# Nanobody design review: 5-formyltetrahydrofolate cyclo-ligase from Alicyclobacillus

Target, 5-formyltetrahydrofolate cyclo-ligase: MAVNPREDKQRWRSQMLRLRQTLTVPERQYKDEQICGILESFLLSRSWPVPHSIGLYRSMRGEVNLFSLLERPSLAKWIFAFPAVESEENRQMRFYRAAKEEDFQTGHYGIREPLRNEQNAVEPQNFALLLVPGLAFTESGVRLGYGGGYYDRVLAVLPPSVLKIGVLYAVQRVADLPAEAHDVRMDMLLDENGVVSCCMP

Starting nanobody, the first template: EVKLVESGGGLVQPGGSLRLSCAASGSASSLYTMGWYRQTPGKQRDLVADIDGEGVKNYGDSVKGRFTISRDNTKNTVYLQMNSLKPEDTAVYYCYGETVDLEQYWGQGTQVTVSS

In silico complex, binder last:
Amino acid sequence: MAVNPREDKQRWRSQMLRLRQTLTVPERQYKDEQICGILESFLLSRSWPVPHSIGLYRSMRGEVNLFSLLERPSLAKWIFAFPAVESEENRQMRFYRAAKEEDFQTGHYGIREPLRNEQNAVEPQNFALLLVPGLAFTESGVRLGYGGGYYDRVLAVLPPSVLKIGVLYAVQRVADLPAEAHDVRMDMLLDENGVVSCCMP
Amino acid sequence: EVKLVESGGGLVQPGGSLRLSCAASGSASSLYTMGWYRQTPGKQRDLVADIDGEGVKNYGDSVKGRFTISRDNTKNTVYLQMNSLKPEDTAVYYCYGETVDLEQYWGQGTQVTVSS
Repeated sequence: MAVNPREDKQRWRSQMLRLRQTLTVPERQYKDEQICGILESFLLSRSWPVPHSIGLYRSMRGEVNLFSLLERPSLAKWIFAFPAVESEENRQMRFYRAAKEEDFQTGHYGIREPLRNEQNAVEPQNFALLLVPGLAFTESGVRLGYGGGYYDRVLAVLPPSVLKIGVLYAVQRVADLPAEAHDVRMDMLLDENGVVSCCMP
Repeated sequence: EVKLVESGGGLVQPGGSLRLSCAASGSASSLYTMGWYRQTPGKQRDLVADIDGEGVKNYGDSVKGRFTISRDNTKNTVYLQMNSLKPEDTAVYYCYGETVDLEQYWGQGTQVTVSS
């Protein structure tokens, strides 16, 4: 147990952001490649509904970088979709297919977002799985997000058929986190040590 | 490249207030997180407060409830309103900015002194 469960979520977020930032660039790059390899093997080891579509994210602020996954020949049939902010006021995102760096544009704060071509829009309910970033995760699938609410809104409307995988470095795994009644739990966790199902509370 | 310039420091009596400002120039729109650290002689810099591009605020324990951070994106400026100041708030206050790629930028610092 790394943090008292009764502490303010703001304090949790601050502590976990600082902890993740202690990883050096070379450490992150090494772990990112391990994680991408684990994820590739996981995708190949199971049967998935067609079309093979997966919700990813462009890493920022020291998140696990999954972008090299797009270059894997074994995954050439997969449709990779990335979020773009639709409404800052309503904290809403939409997902768009992107296959290469040229399919992205630089938005506010230098954040890379997919081009908003309507023919490339992918509804999250049609994903086979969604890769979800966060600051910390528990073995039971509780996620501590950044506090902006964007992923919380996406997660709230997903059907159970979409597999939800929390993506983290191993140091972001914690024993306990505050959870609210409306928080959606992850189905699995993916870090540099492997991919595992979340346990029942 | 980003340049950060602090202003608003000075001498104030205990219980008083100050407002610090930090203006960013250059590639300032690339700063996802902006905020303040402070340092007393012989010690490491401590987080005072930061605010990210989504408006999520974070405060150090010793200033929570007394200090308020805010950000004006049209001016690329971050503000720190410091109320109920105490002698232990005496420090050099550094403006801080960070990109989504974790590139860090620091201002030159402004002195805040709280004494009678």

The structures are computer models, and every effect on binding is a prediction read from those modelled interfaces, not a measurement.

## Round 1: serine 30 to glutamate, tyrosine 32 to asparagine

Both replacements are in CDR1 of the binder. Ser30 only grazes the target's Tyr109, while Tyr32 lies against Met60, Arg61, Tyr109 and Ile111 of the target. The pair makes a much poorer predicted binder, so the template stays as it is. The model no longer places either new residue with confidence. Asparagine lacks the aromatic ring that covered this largely greasy patch, which may be part of the loss, but the glutamate arrives with it and the two effects cannot be separated.

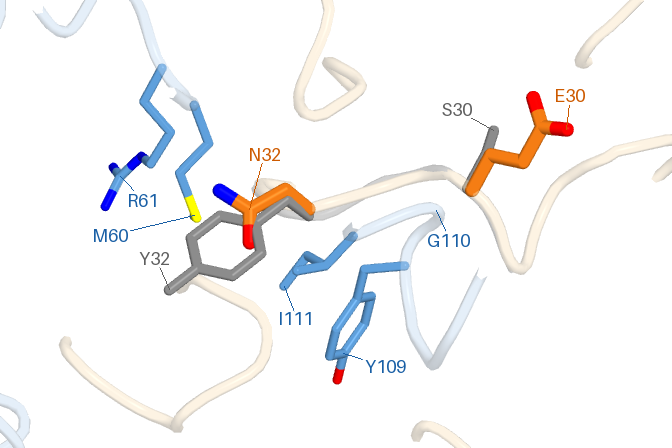
Serine 30 to glutamate and tyrosine 32 to asparagine, laid onto the earlier pose, with the old side chains in gray, the new ones in orange and target residues Met60, Arg61, Tyr109, Gly110 and Ile111 in blue. Throughout, dashed lines are the polar contacts of just the one model drawn; some don't hold up in repeat predictions, and the text doesn't count them.

## Round 2: tyrosine 59 to glycine, valine 100 to alanine

Tyr59, in CDR2, makes only slight contact with the target's Gln10. Val100, in CDR3, is more engaged: its side chain sits against Met60 and Ile111, and its backbone hydrogen-bonds with the backbone of Arg61. With both replaced, predicted affinity is far lower, and the template is kept. Neither residue has a reliable modelled position. Alanine offers less greasy surface to Met60 and Ile111, a plausible contributor, though the glycine may share the blame.

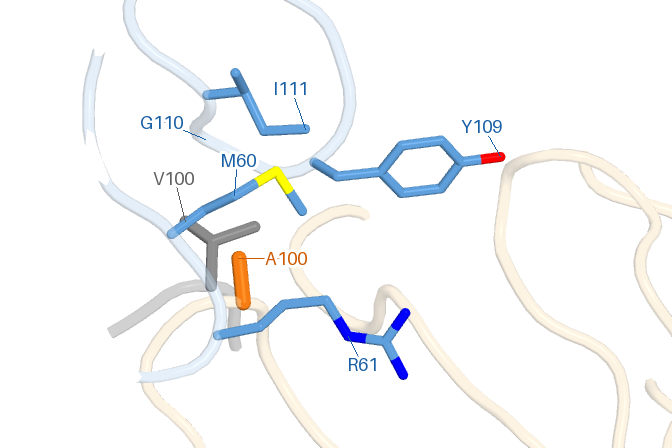
Valine 100 to alanine, near target residues Met60, Arg61, Tyr109, Gly110 and Ile111.

## Round 3: valine 56 to tyrosine, valine 100 to histidine

Val56, in CDR2, rests on the target's Gly147. Val100 again supplies its contacts with Met60 and Ile111 and its backbone bond with Arg61. The modelled interaction gets much weaker with this pair, and the template does not change. No trustworthy placement emerges for either side chain. Histidine is more polar than valine and probably suits Met60 and Ile111 less well; the effect of tyrosine 56 remains unresolved.

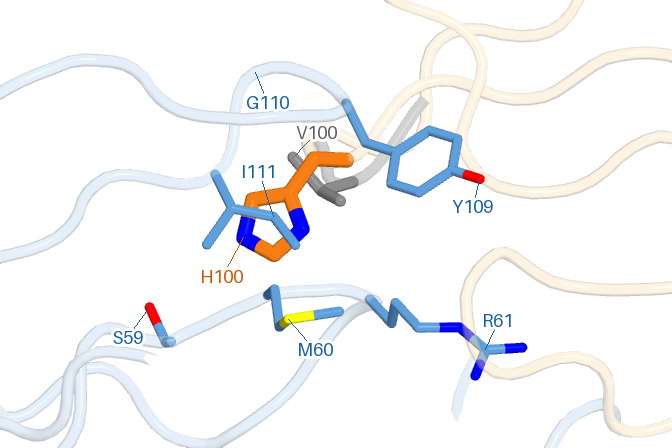
Valine 100 to histidine, laid onto the earlier pose, near target residues Ser59, Met60, Arg61, Tyr109, Gly110 and Ile111.

## Round 4: asparagine 58 to lysine, valine 100 to alanine

Asn58, in CDR2, hydrogen-bonds to the target's Ser14, and Val100 has the CDR3 contacts already described. Together these replacements give a far poorer predicted binder, leaving the template in place. The model is unsure where both new residues go. Lysine brings positive charge toward a surface that includes the target's Arg11, so repulsion is one possible reason, alongside the smaller side chain at position 100.

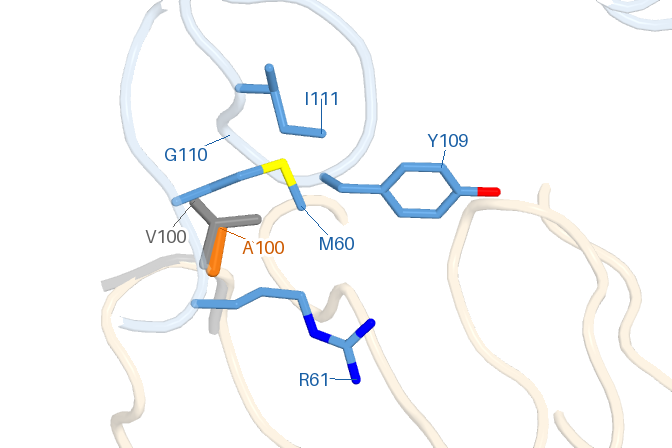
Valine 100 to alanine, near target residues Met60, Arg61, Tyr109, Gly110 and Ile111.

## Round 5: threonine 33 to phenylalanine

Thr33 sits in CDR1 and makes only a light contact with the target's Arg61. This single replacement lowers predicted affinity by a large margin, and the template stands. Phenylalanine has no dependable modelled pose. It is much bulkier than threonine, so crowding is a reasonable guess, but the slight original contact does not by itself explain so large a drop.

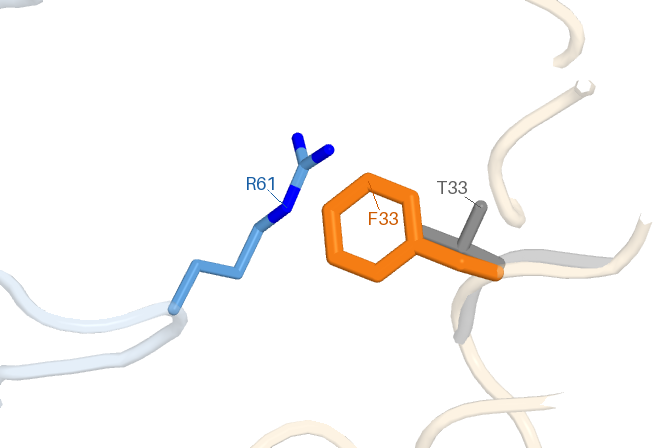
Threonine 33 to phenylalanine, laid onto the earlier pose, near the target's Arg61.

## Round 6: tyrosine 59 to asparagine

Here Tyr59 is replaced alone; in the template it only brushes the target's Gln10. Predicted affinity is about the same, so the template is retained. Asn59 makes no lasting contact with the target. That fits the starting picture: a residue that contributes little contact leaves little to lose.

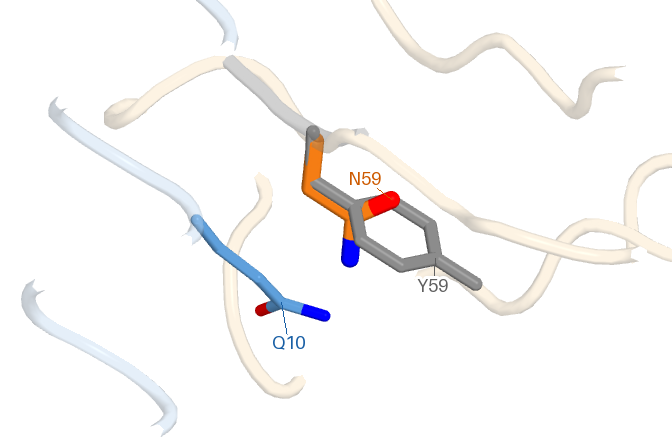
Tyrosine 59 to asparagine, near the target's Gln10.

## Round 7: threonine 33 to aspartate, asparagine 58 to serine

Thr33 lightly touches the target's Arg61, and Asn58 hydrogen-bonds to the target's Ser14. The double replacement is a much poorer predicted binder and is not carried forward. Both new residues lack a confident placement. Serine is shorter than asparagine and may reach Ser14 less well. An acid near Arg61 might be expected to help, so the contacts do not explain the result fully.

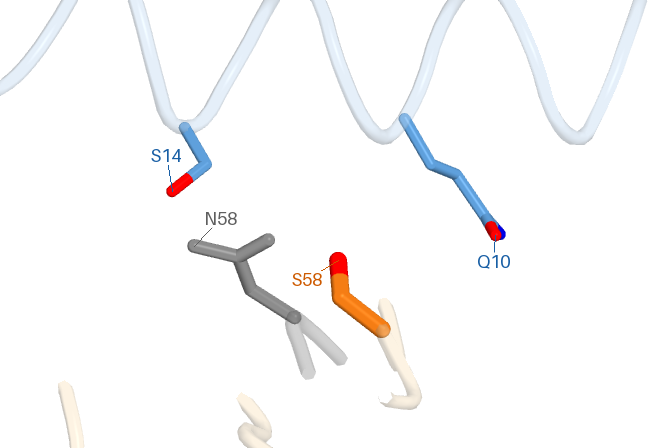
Asparagine 58 to serine, near target residues Gln10 and Ser14.

## Round 8: valine 56 to threonine, valine 100 to proline

Val56 lies on the target's Gly147; Val100 touches Met60 and Ile111 and shares a backbone hydrogen bond with Arg61. Once both are replaced, the modelled interaction becomes far weaker, and the template remains. Neither position is modelled reliably. Proline has no backbone N–H and is unusually rigid, which may disturb the pairing with Arg61, but threonine 56 changes at the same time.

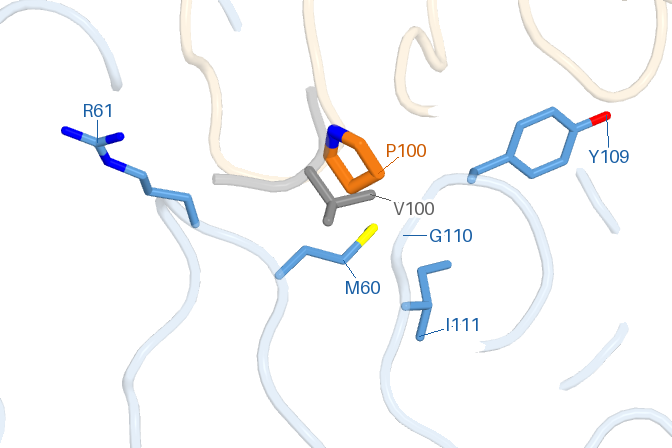
Valine 100 to proline, near target residues Met60, Arg61, Tyr109, Gly110 and Ile111.

## Round 9: serine 30 to leucine, tyrosine 32 to phenylalanine

Ser30 grazes the target's Tyr109, and Tyr32 covers Met60, Arg61, Tyr109 and Ile111. This pair is a better predicted binder and becomes the new template. Phe32 keeps all four of Tyr32's contacts, while Leu30 lightly touches Tyr109 and Gly110. Both replacements make CDR1 greasier, which plausibly suits Met60 and Ile111, but the gain cannot be assigned to one of them.

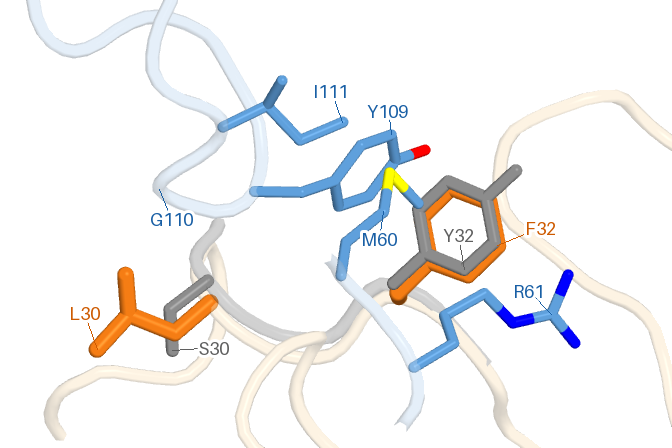
Serine 30 to leucine and tyrosine 32 to phenylalanine, near target residues Met60, Arg61, Tyr109, Gly110 and Ile111.

## Round 10: valine 100 to tyrosine

Val100 is now replaced on its own, with its contacts to Met60 and Ile111 and its backbone bond with Arg61 at stake. Predicted affinity falls sharply, and the round 9 template is kept. The model cannot settle on a pose for the tyrosine. Its side chain is far larger than valine's and carries a polar hydroxyl, so it probably fits poorly in the space valine fills.

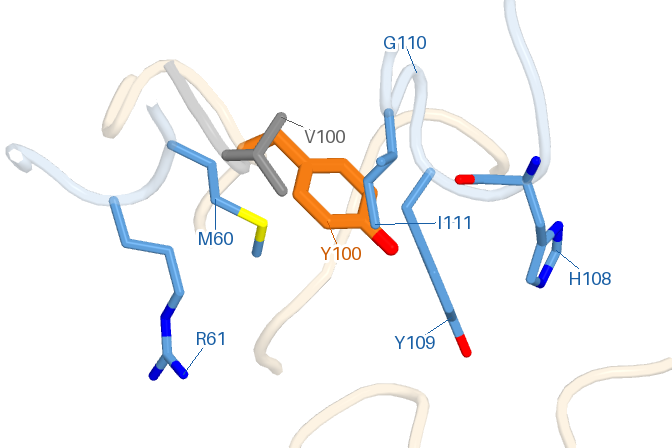
Valine 100 to tyrosine, laid onto the earlier pose, near target residues Met60, Arg61, His108, Tyr109, Gly110 and Ile111.

## Round 11: serine 29 to isoleucine, glycine 53 to valine

Ser29, in CDR1, shares a backbone-to-backbone hydrogen bond with the target's Tyr109, and Gly53, in CDR2, touches the same tyrosine lightly. The result is a far poorer predicted binder, so neither replacement is adopted. Both new residues are placed without confidence. Each adds greasy bulk beside Tyr109, and crowding there is possible, but the pair leaves the cause undivided.

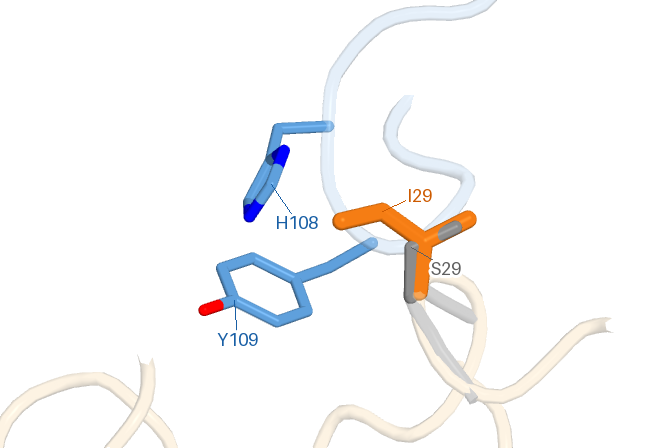
Serine 29 to isoleucine, near target residues His108 and Tyr109.

## Round 12: aspartate 52 to serine

Asp52, in CDR2, forms a salt bridge with the target's Arg61. Serine in its place makes the modelled interaction weaker, a plain loss rather than a collapse, and the template is unchanged. Ser52 has no steady contact with the target, and the backbone bond between Ser29 and Tyr109 also disappears. Serine has no charge to pair with arginine, which is the likeliest reason.

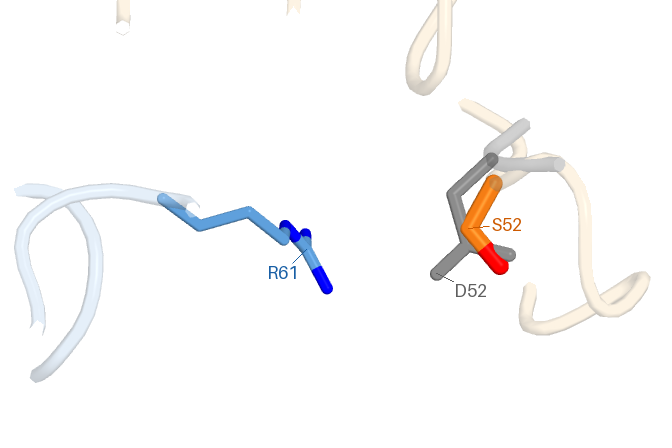
Aspartate 52 to serine, near the target's Arg61.

## Round 13: glycine 53 to alanine

Gly53 barely meets the target's Tyr109. Adding a single methyl group here gives a poorer predicted binder, and the template holds. Ala53 actually gains contact with Tyr109, yet Asn58 loses its hydrogen bond to Ser14. The added bulk may shift CDR2 slightly, trading a polar contact for a greasy one.

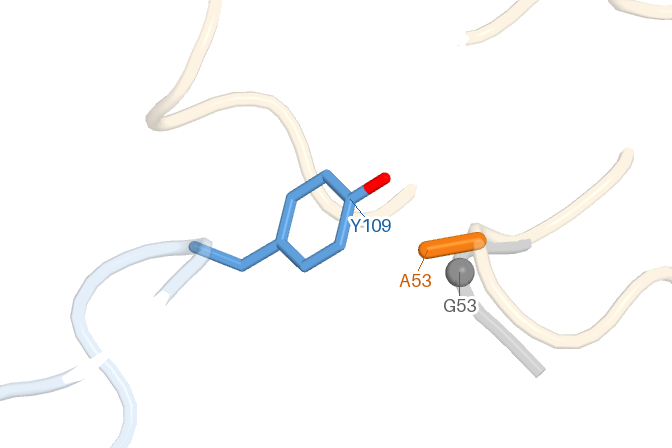
Glycine 53 to alanine, near the target's Tyr109.

## Round 14: phenylalanine 32 to arginine

Phe32, gained in round 9, covers the target's Met60, Arg61, Tyr109 and Ile111. With arginine there instead, predicted affinity is far lower, and the template keeps its phenylalanine. Arg32 has no convincing modelled position. It probably suffers from placing a positive charge near the target's own Arg61 and beside greasy neighbors.

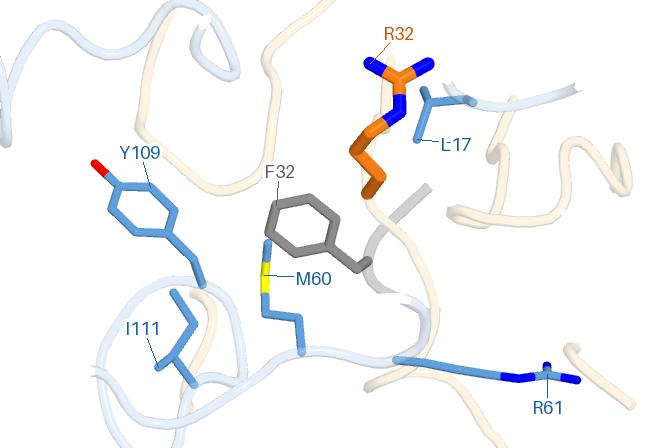
Phenylalanine 32 to arginine, near target residues Leu17, Met60, Arg61, Tyr109 and Ile111.

## Round 15: asparagine 58 to tyrosine

In the current template Asn58 hydrogen-bonds to the target's Gln10 and Ser14 and also lies against Gln10. Tyrosine at this position is a better predicted binder, and it joins the template. Tyr58 rests on both Gln10 and Ser14, with no hydrogen bond listed. The broad aromatic surface seems to repay the lost polar contacts.

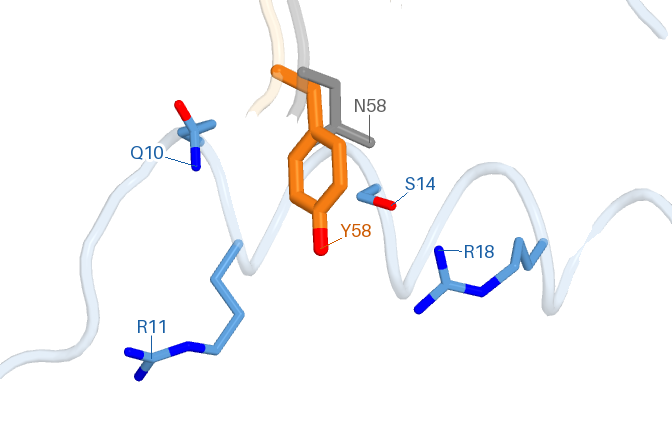
Asparagine 58 to tyrosine, near target residues Gln10, Arg11, Ser14 and Arg18.

## Round 16: serine 29 to alanine, leucine 102 to asparagine

Ser29 now only skims the target's Tyr109, while Leu102, in CDR3, sits against Gln21 and Arg61. The modelled interaction gets much weaker, and the template is left alone. Ala29 lightly touches His108 and Tyr109; Asn102 stays on Arg61 but loses Gln21. Asparagine offers less greasy surface than leucine, a likely factor, though the pair is not separated.

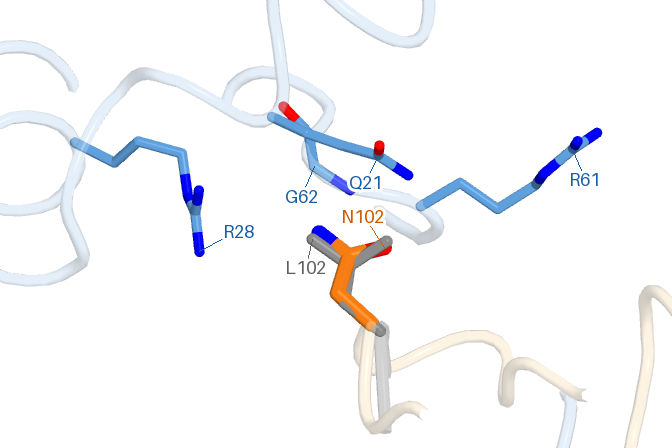
Leucine 102 to asparagine, near target residues Gln21, Arg28, Arg61 and Gly62.

## Round 17: leucine 31 to isoleucine, tyrosine 59 to arginine

Leu31, in CDR1, lightly touches the target's Tyr109, and the backbone of Tyr59 now hydrogen-bonds to Gln10. This pair is a far poorer predicted binder and is set aside. Ile31 behaves much like Leu31, but Arg59 finds no steady contact. Tyr58 moves onto Leu17 and off Gln10, and Glu54 loses its contacts with Arg91 and Tyr150. Positive charge near the target's Arg11 may contribute, although the pair hides the exact cause.

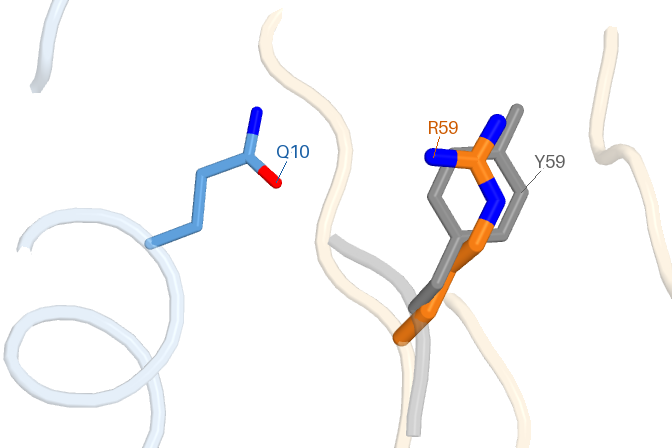
Tyrosine 59 to arginine, near the target's Gln10.

The overall best is therefore the round 15 template, which carries leucine 30, phenylalanine 32 and tyrosine 58. It is a far better predicted binder than the starting nanobody, although its modelled interface earns only moderate confidence.

Final design: EVKLVESGGGLVQPGGSLRLSCAASGSASLLFTMGWYRQTPGKQRDLVADIDGEGVKYYGDSVKGRFTISRDNTKNTVYLQMNSLKPEDTAVYYCYGETVDLEQYWGQGTQVTVSS

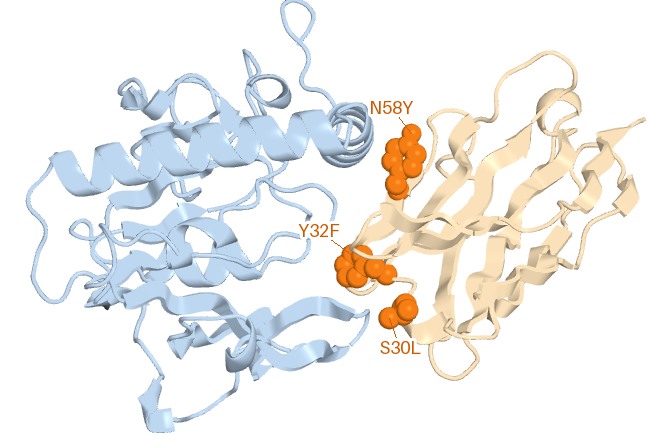
The whole final complex, with the target in pale blue, the binder in pale orange and the side chains that differ from the start as orange spheres.

## What this target wants from a binder

The predictions favor a greasy core around the target's Met60, Arg61, Tyr109 and Ile111. Binder position 32 wants an aromatic side chain: phenylalanine does well alongside leucine 30, arginine does badly alone, and asparagine does badly in a pair. Position 100 favors valine. Tyrosine alone is strongly disfavored, while alanine, histidine and proline fail only in combinations, so their own effects are less certain. Leucine 102 looks worth keeping, on similarly shared evidence.

Around that core, charge matters. Position 52 favors an acid to pair with the target's Arg61. Asp61 pairs with Arg11 in the model, and Glu98 hydrogen-bonds to Gln21, but neither is tested. Position 58 favors a broad aromatic side chain over Gln10 and Ser14; lysine and serine there appear only in losing pairs.

Small residues are favored at positions 33 and 53, where phenylalanine and alanine respectively lower predicted affinity. Position 59 tolerates asparagine in the starting design, but arginine there, paired with isoleucine 31, does not hold up. Above all, the predictions advise against adding positive charge to a binder surface that faces so many target arginines.